User: A lysine on one helix of this target, a DUF2218 domain-containing protein from Alphaproteobacteria, meets two light-chain loops of an antibody Fv. What surrounds it?

Target: MLKQTVTACGAKLACQVDWMGPKTGQMELDMPVSTSTVATAHASKYLQQLCKHWSHKFAVEFTAEHGRVPFSDTAEVTFAADANALHVTLSVAEPSQLERYETVVADHLKRFAFREELHITWNT

Starting Fv: VH: QVQLVQSGAEVKKPGASVKVSCKAFGYTFTSYFIHWVRQAPGQGLEWVGWIDPENGETNYAQKFQGRVTMTRDTSISTAYMELSRLRSDDTAVYYCARLTRKWGGLGIWGQGTMVTVSS VL: DIQMTQSPSSVSASVGDRVTIACRASESVSYDLNWYQQRPGKAPQLLIYAADILQSGVPSRFSGSGSGTDFTLTINSLQPEDFATYYCQQNFVAPETFGGGTKLEIK

Folding the sequences together gives this model.
């Protein structure tokens, strides 16, 4: 078995050659985004039920195909529904809070999908 | 500055109806749901329901479904809760409340309205 | 409906003590759990929202923890004004049910 060591700065370590070096000096992180594609034939139903449910707390905007829930100035979730899936995008400014919001979104989705088992996997 | 002010105490006989008002001050009335919560003497808090002042949509606890009606008048920034077919166990202080902010708990409460149901 | 069970129903403590109050939900409420303080004859006052976020203006001796079904309110170094009744409330789904309350009394 061969162990290959990849320099952490391989292609990224243009850091050793970029003398205008400004790109590696860009230390500001974009807002962390986590996504999930949730397979279901009932995506629009769950989107609308969840957005309606959350409208008592948040300034929710939604249609049968799209939804937006701003949890705060620094956290929001969006939904896009098609015939086969619910597409979920979660944006959270504080990385340490991302898993908490993933749990919140997943728990609430599963509550409305009580007749089927949703498989929710997050890509961060 | 943000404030909810409720109508005064009511004494009613069984079978009557009562309508409690909740006037909002210091914010855009249609931006927050108004919750109603009651508390019988010596007892805990019980959620009655809410109203969206923007469109008048409501959600009631099952226990009150068919007896409670929540309405609002946006021109005077006032929410109402009407409870019909009163019974002695409806004797309680009735509160209106709203969220402190869009994400939060109920941080703004009215002063409460005592409703006494006795024969 | 989600049932909220508080324990203990009452507790006696002295000024300066540390007190914990438990709240259990009959099913998961995620982080959607609030704590209120109520003094006799007054409306409830919000202490903690979203399980562990301190409401503005609330002293730092109050803290909340937990998620899912098990939650705790902690009061460090009790003050005379802390003798009151405490309620938890879930706002995960309607109806937004309250716990039965915990009366905190001076020993």
């Amino acid at each position: 078995m061969l162990k290959q060591t990849v320099t952490a700065c391989g292609a990224k370590l243009a850091c050793q050659v970029d003398w205008m070096g400004p790109k590696t000096g860009q230390m500001e992180l974009d807002m962390p985004v986590s996504t999930s594609t949730v397979a279901t034939a009932h995506a629009s139903k769950y989107l609308q039920q969840l957005c309606k449910h959350w409208s008592h707390k948040f300034a929710v905007e939604f249609t049968a195909e799209h939804g937006r829930v701003p949890f705060s100035d620094t956290a929001e979730v969006t939904f896009a529904a098609d015939a086969n899936a619910l597409h979920v995008t979660l944006s959270v400014a504080e990385p340490s809070q991302l898993e908490r919001y993933e749990t919140v979104v997943a728990d609430h989705l599963k509550r409305f999908a009580f007749r089927e088992e949703l498989h929710i996997t997050w890509n961060t | 500055q943000v404030q909810l002010v409720q109508s005064g105490a009511e004494v009613k006989k069984p079978g009557a109806s009562v309508k409690v008002s909740c006037k909002a001050f210091g914010y855009t009335f249609t931006s927050y749901f108004i919750h109603w919560v009651r508390q019988a003497p010596g007892q805990g808090l019980e959620w009655v329901g809410w109203i969206d002042p923007e469109n008048g949509e409501t959600n009631y606890a099952q226990k009150f479904q068919g007896r409670v009606t929540m309405t609002r008048d946006t021109s005077i920034s006032t929410a109402y809760m009407e409870l019909s077919r009163l019974r002695s166990d409806d004797t309680a202080v009735y509160y209106c409340a709203r969220l402190t902010r869009k994400w939060g708990g109920l941080g703004i409460w009215g002063q409460g309205t005592m409703v006494t149901v006795s024969s | 409906d989600i049932q909220m069970t508080q324990s203990p129903s009452s507790v006696s403590a002295s000024v300066g003590d540390r007190v914990t109050i438990a709240c259990r939900a009959s099913e998961s409420v995620s982080y959607d759990l609030n704590w209120y303080q109520q003094r006799p004859g007054k409306a409830p006052q919000l202490l903690i929202y979203a399980a562990d976020i301190l409401q503005s203006g609330v002293p730092s001796r109050f803290s909340g923890s937990g998620s899912g079904t098990d939650f705790t309110l902690t009061i460090n170094s009790l003050q005379p004004e802390d003798f009151a009744t405490y309620y938890c409330q879930q706002n995960f789904v309607a109806p937004e049910t309250f716990g039965g309350g915990t009366k905190l009394e001076i020993k």

Advisor: That is Lys57. The heavy chain (HC) contacts nearby Lys52, Ser55, His56 and Phe58, while the light chain (LC) also covers a helical stretch from Arg100 to Arg111. Residues without HC or LC are the target's, and numbering is sequential along each chain. All structures and binding effects here are computed, not measured.

User: What does glutamate in place of LC Ala51 do?

Advisor: The mutant ranks lower than the start, which remains the baseline. Alanine only grazes Arg100. Glutamate might seem a natural partner for arginine, but the mutant cannot be placed reliably, so the contacts offer no explanation.

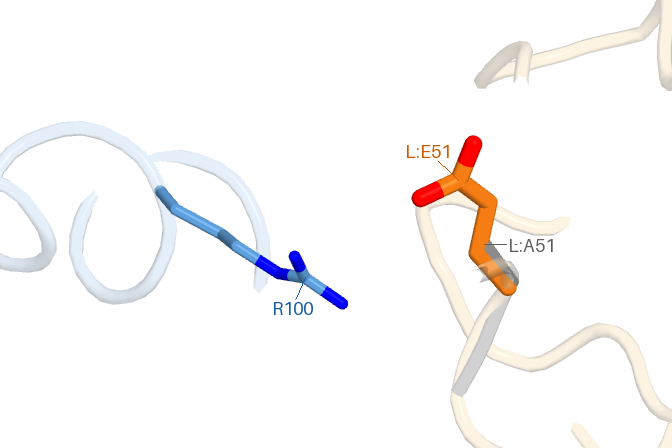
Glutamate (orange) in place of LC Ala51 (gray) near target Arg100 (blue), with the mutant overlaid on the earlier pose. Here and below, any dashes link polar atoms that lie close in one sampled model; the description keeps to bonds found in a majority of the models.

User: And aspartate in place of LC Val93?

Advisor: Predicted affinity increases, and this becomes the baseline. Valine rests against His53 and Arg111. Aspartate gives up His53 but adds a salt bridge to Arg111, which loses its bridge to LC Glu27. Pairing that charge from LC position 93 appears worth the trade.

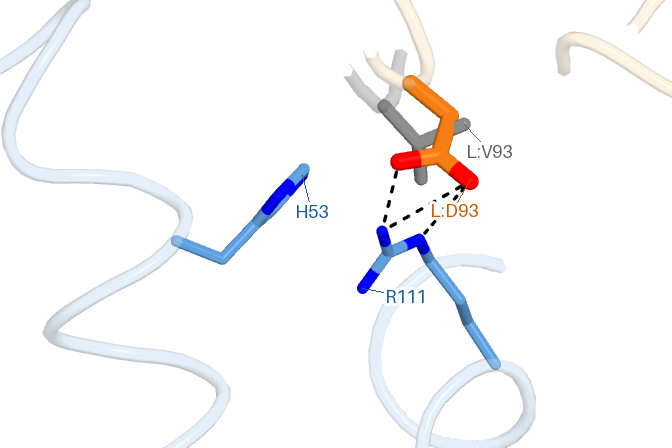
Aspartate in place of LC Val93, with His53 and Arg111.

User: Tyrosine in place of LC Asp32?

Advisor: It scores far below the baseline. Aspartate forms a salt bridge with Lys57 and a hydrogen bond to His108. The mutant's pose is uncertain, but a bulky neutral ring probably suits that polar spot poorly.

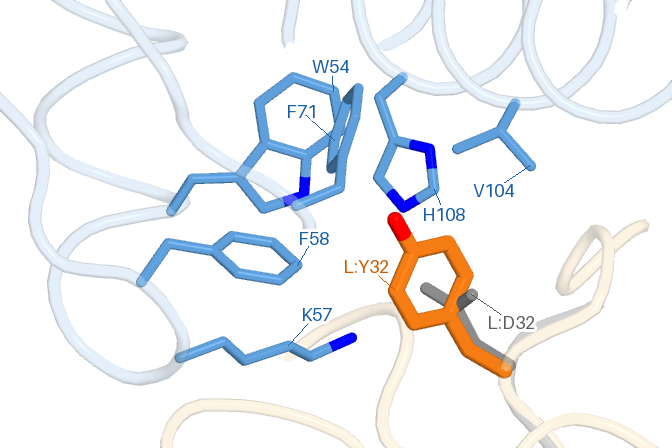
Tyrosine in place of LC Asp32, overlaid on the earlier pose near Lys57 and His108.

User: How about histidine in place of LC Phe92?

Advisor: The predicted effect is strongly negative. Phenylalanine lies against Asp107, His108 and Arg111, and its backbone hydrogen-bonds to His53. No dependable pose emerges for histidine, whose smaller, more polar ring may cover that surface less well.

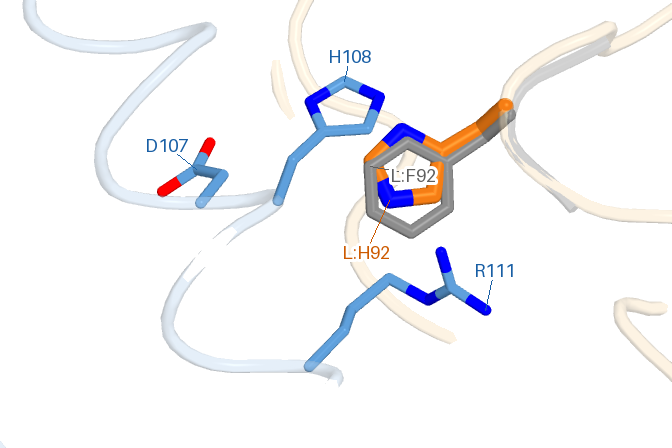
Histidine in place of LC Phe92, with Asp107, His108 and Arg111.

User: Glutamine in place of LC Tyr31?

Advisor: It underperforms badly in silico. Tyrosine spreads across Arg100, Thr103 and Val104. Glutamine's placement is unresolved, but a flexible amide is plausibly a poor substitute for a broad ring.

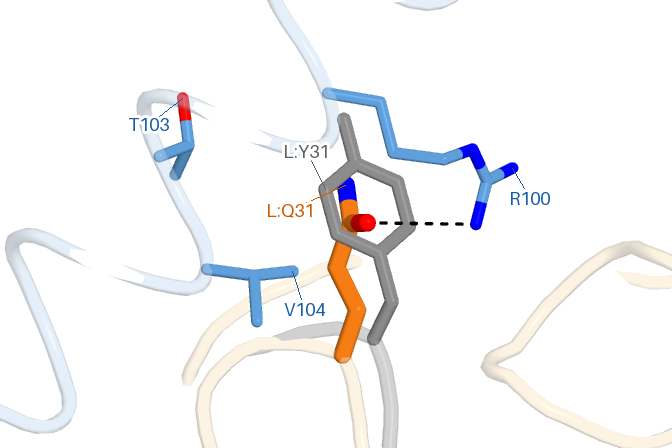
Glutamine in place of LC Tyr31, with Arg100, Thr103 and Val104.

User: And isoleucine in place of LC Tyr31?

Advisor: This also ranks far lower, again without a reliable pose. Hydrophobicity alone seems insufficient, suggesting that tyrosine's reach and flat shape matter.

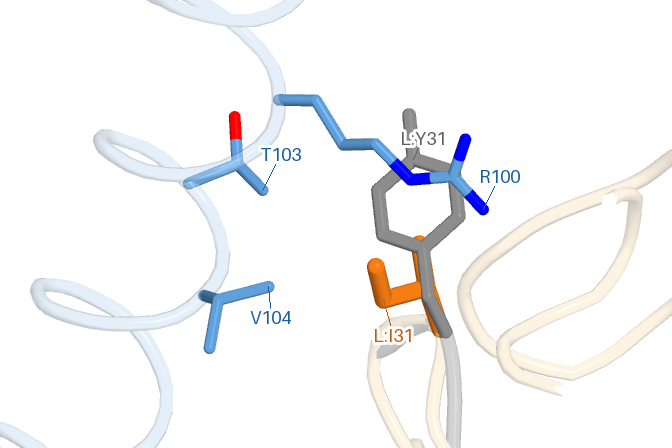
Isoleucine in place of LC Tyr31, beside Arg100, Thr103 and Val104.

User: What about tyrosine in place of LC Asp93?

Advisor: Predicted affinity decreases, so aspartate stays. Tyrosine still touches Arg111 but cannot pair with its charge. LC Glu27 regains its salt bridge to Arg111, apparently without making up the loss.

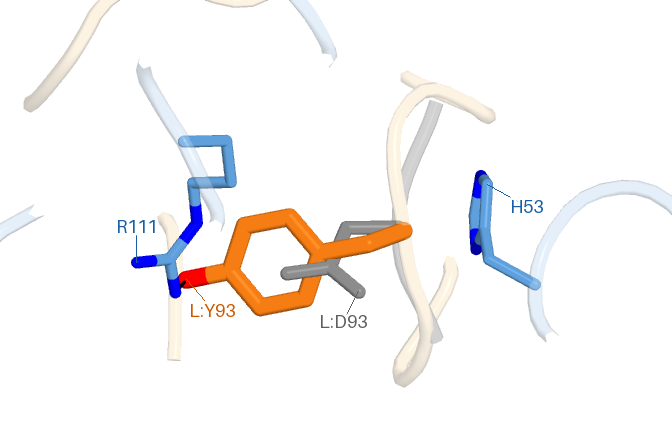
Tyrosine in place of LC Asp93, with His53 and Arg111.

User: Aspartate in place of LC Asn91?

Advisor: This mutant outperforms the baseline in silico and replaces it. Asparagine touches Lys57 and makes a backbone hydrogen bond with it. Aspartate, nearly the same size, keeps touching and forms a salt bridge instead. The added charge likely explains the gain, although LC Asp93 loses its packing against Arg111.

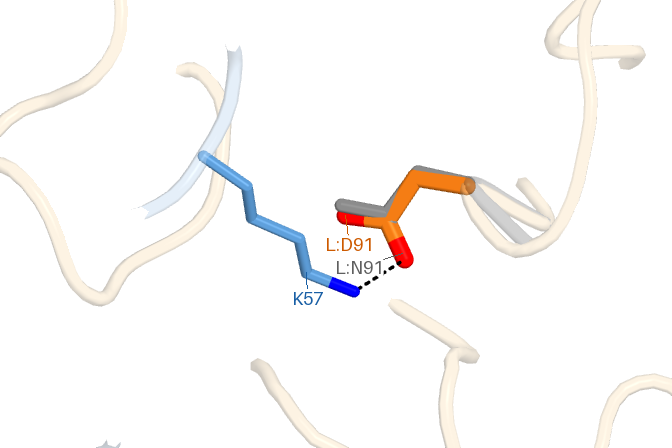
Aspartate in place of LC Asn91 beside Lys57, with the old binder overlaid on the new pose.

User: Proline in place of HC Leu99, together with leucine in place of HC Lys102?

Advisor: The pair scores far below the baseline. HC Leu99 leans on Lys57, while HC Lys102 contacts Phe58 and Ala59 and shares a backbone hydrogen bond with Phe58. In the mutant the pose shifts, proline makes no lasting contact, and leucine merely brushes Phe71. Proline may distort the loop, but neither substitution can be blamed alone.

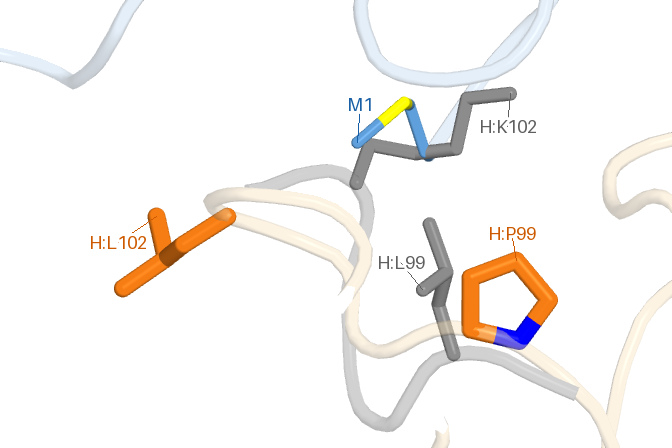
Proline and leucine in place of HC Leu99 and HC Lys102, with target Met1 and the old binder overlaid on the new pose.

User: Lysine in place of LC Ser30?

Advisor: Predicted affinity decreases sharply. Serine sits against Asp107 and hydrogen-bonds to it. Lysine offers a complementary charge but yields no trustworthy pose, and may simply be too long.

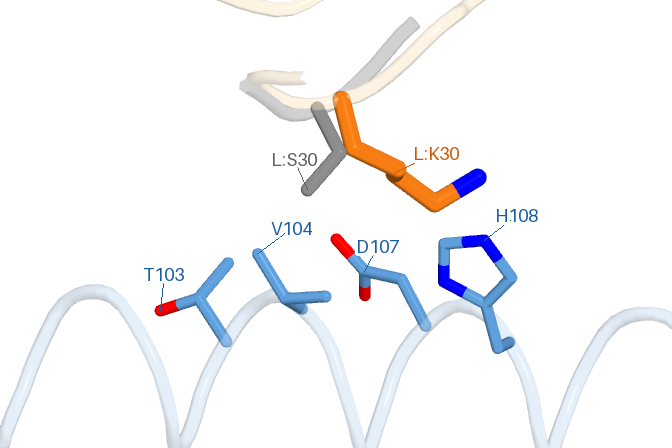
Lysine in place of LC Ser30, near Asp107 and His108.

User: And phenylalanine in place of LC Ser30?

Advisor: It too ranks far lower. The ring reaches Asp107 and His108, and LC Phe92 gains packing against His53, but the hydrogen bond to Asp107 disappears. Both mutants suggest that a small hydrogen-bonding side chain fits best here.

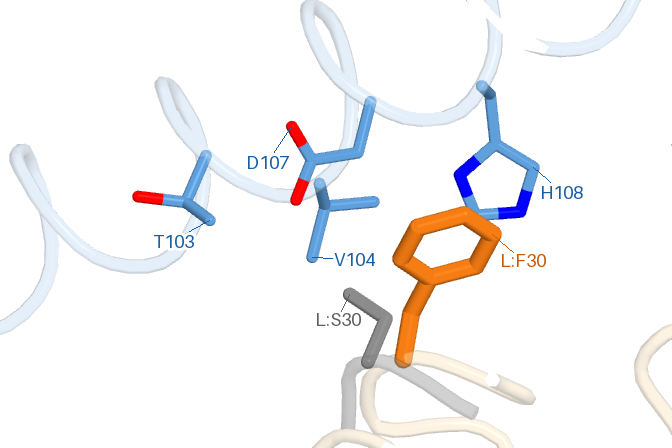
Phenylalanine in place of LC Ser30, near Asp107 and His108.

User: Serine in place of HC Gly104, plus phenylalanine in place of LC Glu96?

Advisor: The predicted effect is positive, and both join the baseline. Glutamate's hydrogen bond to His56 gives way to a ring lying against His53 and His56. Serine skims Lys57, where glycine has no consistent contact. LC Asp93 recovers its packing against Arg111, while LC Asp91 loses its packing against Lys57. Aromatic contact with the histidines is a plausible contributor, but neither substitution is tested separately.

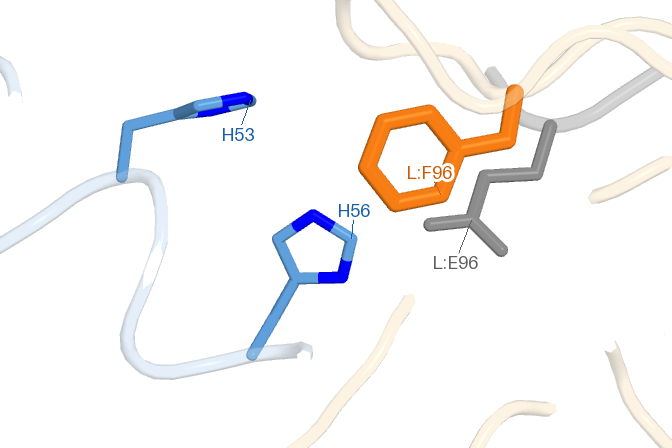
Phenylalanine in place of LC Glu96, with His53 and His56.

User: Arginine in place of HC Phe33?

Advisor: It underperforms by a wide margin in silico. Phenylalanine covers Ser55 and His56, whereas arginine keeps only His56. A flexible, charged side chain probably fits this helix surface less snugly.

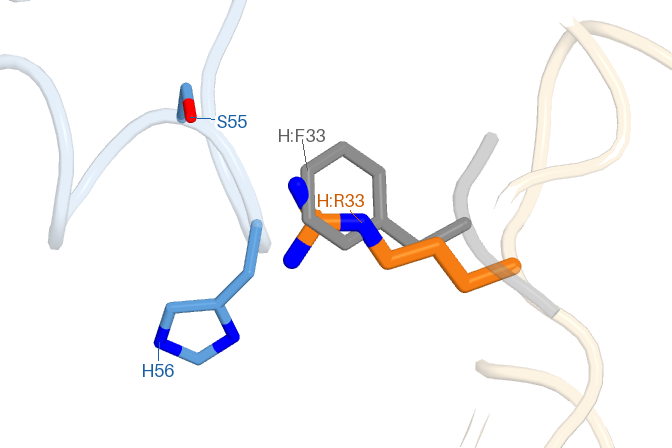
Arginine in place of HC Phe33, with Ser55 and His56.

User: Glycine in place of HC Trp103?

Advisor: The mutant scores far above the baseline and takes its place. Tryptophan's packing against Phe58 and Tyr101 vanishes, while the backbone hydrogen bond with Lys57 survives. These contacts do not explain the gain, though glycine might relieve crowding or loop strain.

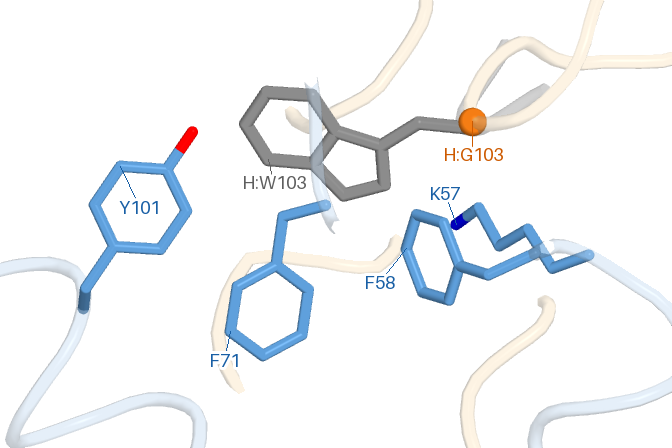
Glycine in place of HC Trp103, with Lys57, Phe58, Phe71 and Tyr101.

User: Isoleucine in place of LC Tyr31, with glutamine in place of LC Phe92?

Advisor: Predicted affinity decreases greatly, so the baseline stands. Isoleucine reaches only Arg100. Glutamine retains His108 and the backbone bond to His53 but loses Asp107 and Arg111. LC Ser30 also lets go of Asp107, and LC Glu27 loses a salt bridge to Arg111. Gains elsewhere (HC Lys102 against Ala59, LC Asp91 against Lys57, and a salt bridge from LC Asp32 to Lys57) apparently cannot compensate.

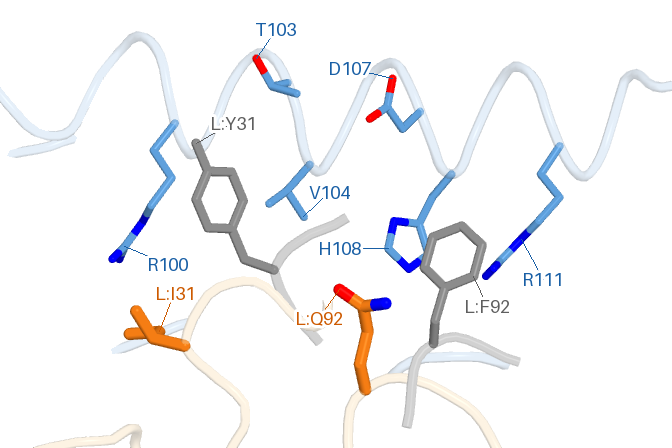
Isoleucine and glutamine in place of LC Tyr31 and LC Phe92, with Arg100, Asp107, His108 and Arg111.

User: Which design ranks highest overall?

Advisor: The one carrying LC Asp91, LC Asp93, LC Phe96, HC Gly103 and HC Ser104. It scores far above the start, with a confidently predicted interface.

Final Fv: VH: QVQLVQSGAEVKKPGASVKVSCKAFGYTFTSYFIHWVRQAPGQGLEWVGWIDPENGETNYAQKFQGRVTMTRDTSISTAYMELSRLRSDDTAVYYCARLTRKGSGLGIWGQGTMVTVSS VL: DIQMTQSPSSVSASVGDRVTIACRASESVSYDLNWYQQRPGKAPQLLIYAADILQSGVPSRFSGSGSGTDFTLTINSLQPEDFATYYCQQDFDAPFTFGGGTKLEIK

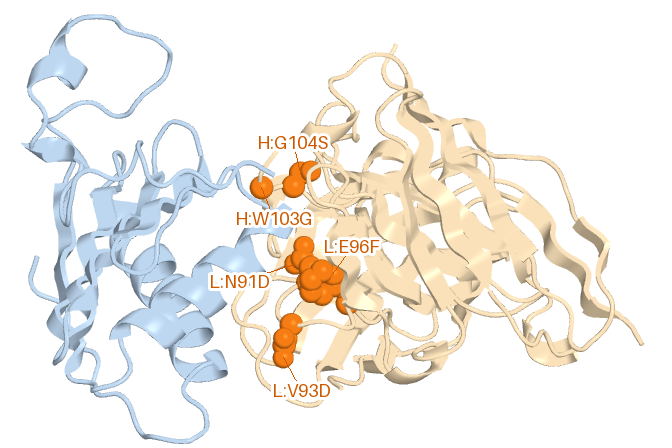
The final complex, with the target pale blue, the binder pale orange and side chains that differ from the start as orange spheres.

User: What does this target want from a binder?

Advisor: The predictions favor aspartates at LC positions 91 and 93, paired with Lys57 and Arg111, and short polar side chains at LC Ser30 and LC Asp32 for Asp107 and His108. They favor aromatic rings against the helices at LC Tyr31, LC Phe92 and HC Phe33, and possibly LC Phe96, assessed only alongside HC Ser104. At HC position 103 they prefer glycine, which keeps the backbone bond without tryptophan's bulk. They disfavor large residues at LC positions 30 and 32, glutamate at LC position 51, the proline and leucine pair at HC positions 99 and 102, and giving up the rings of LC Tyr31, LC Phe92 or HC Phe33.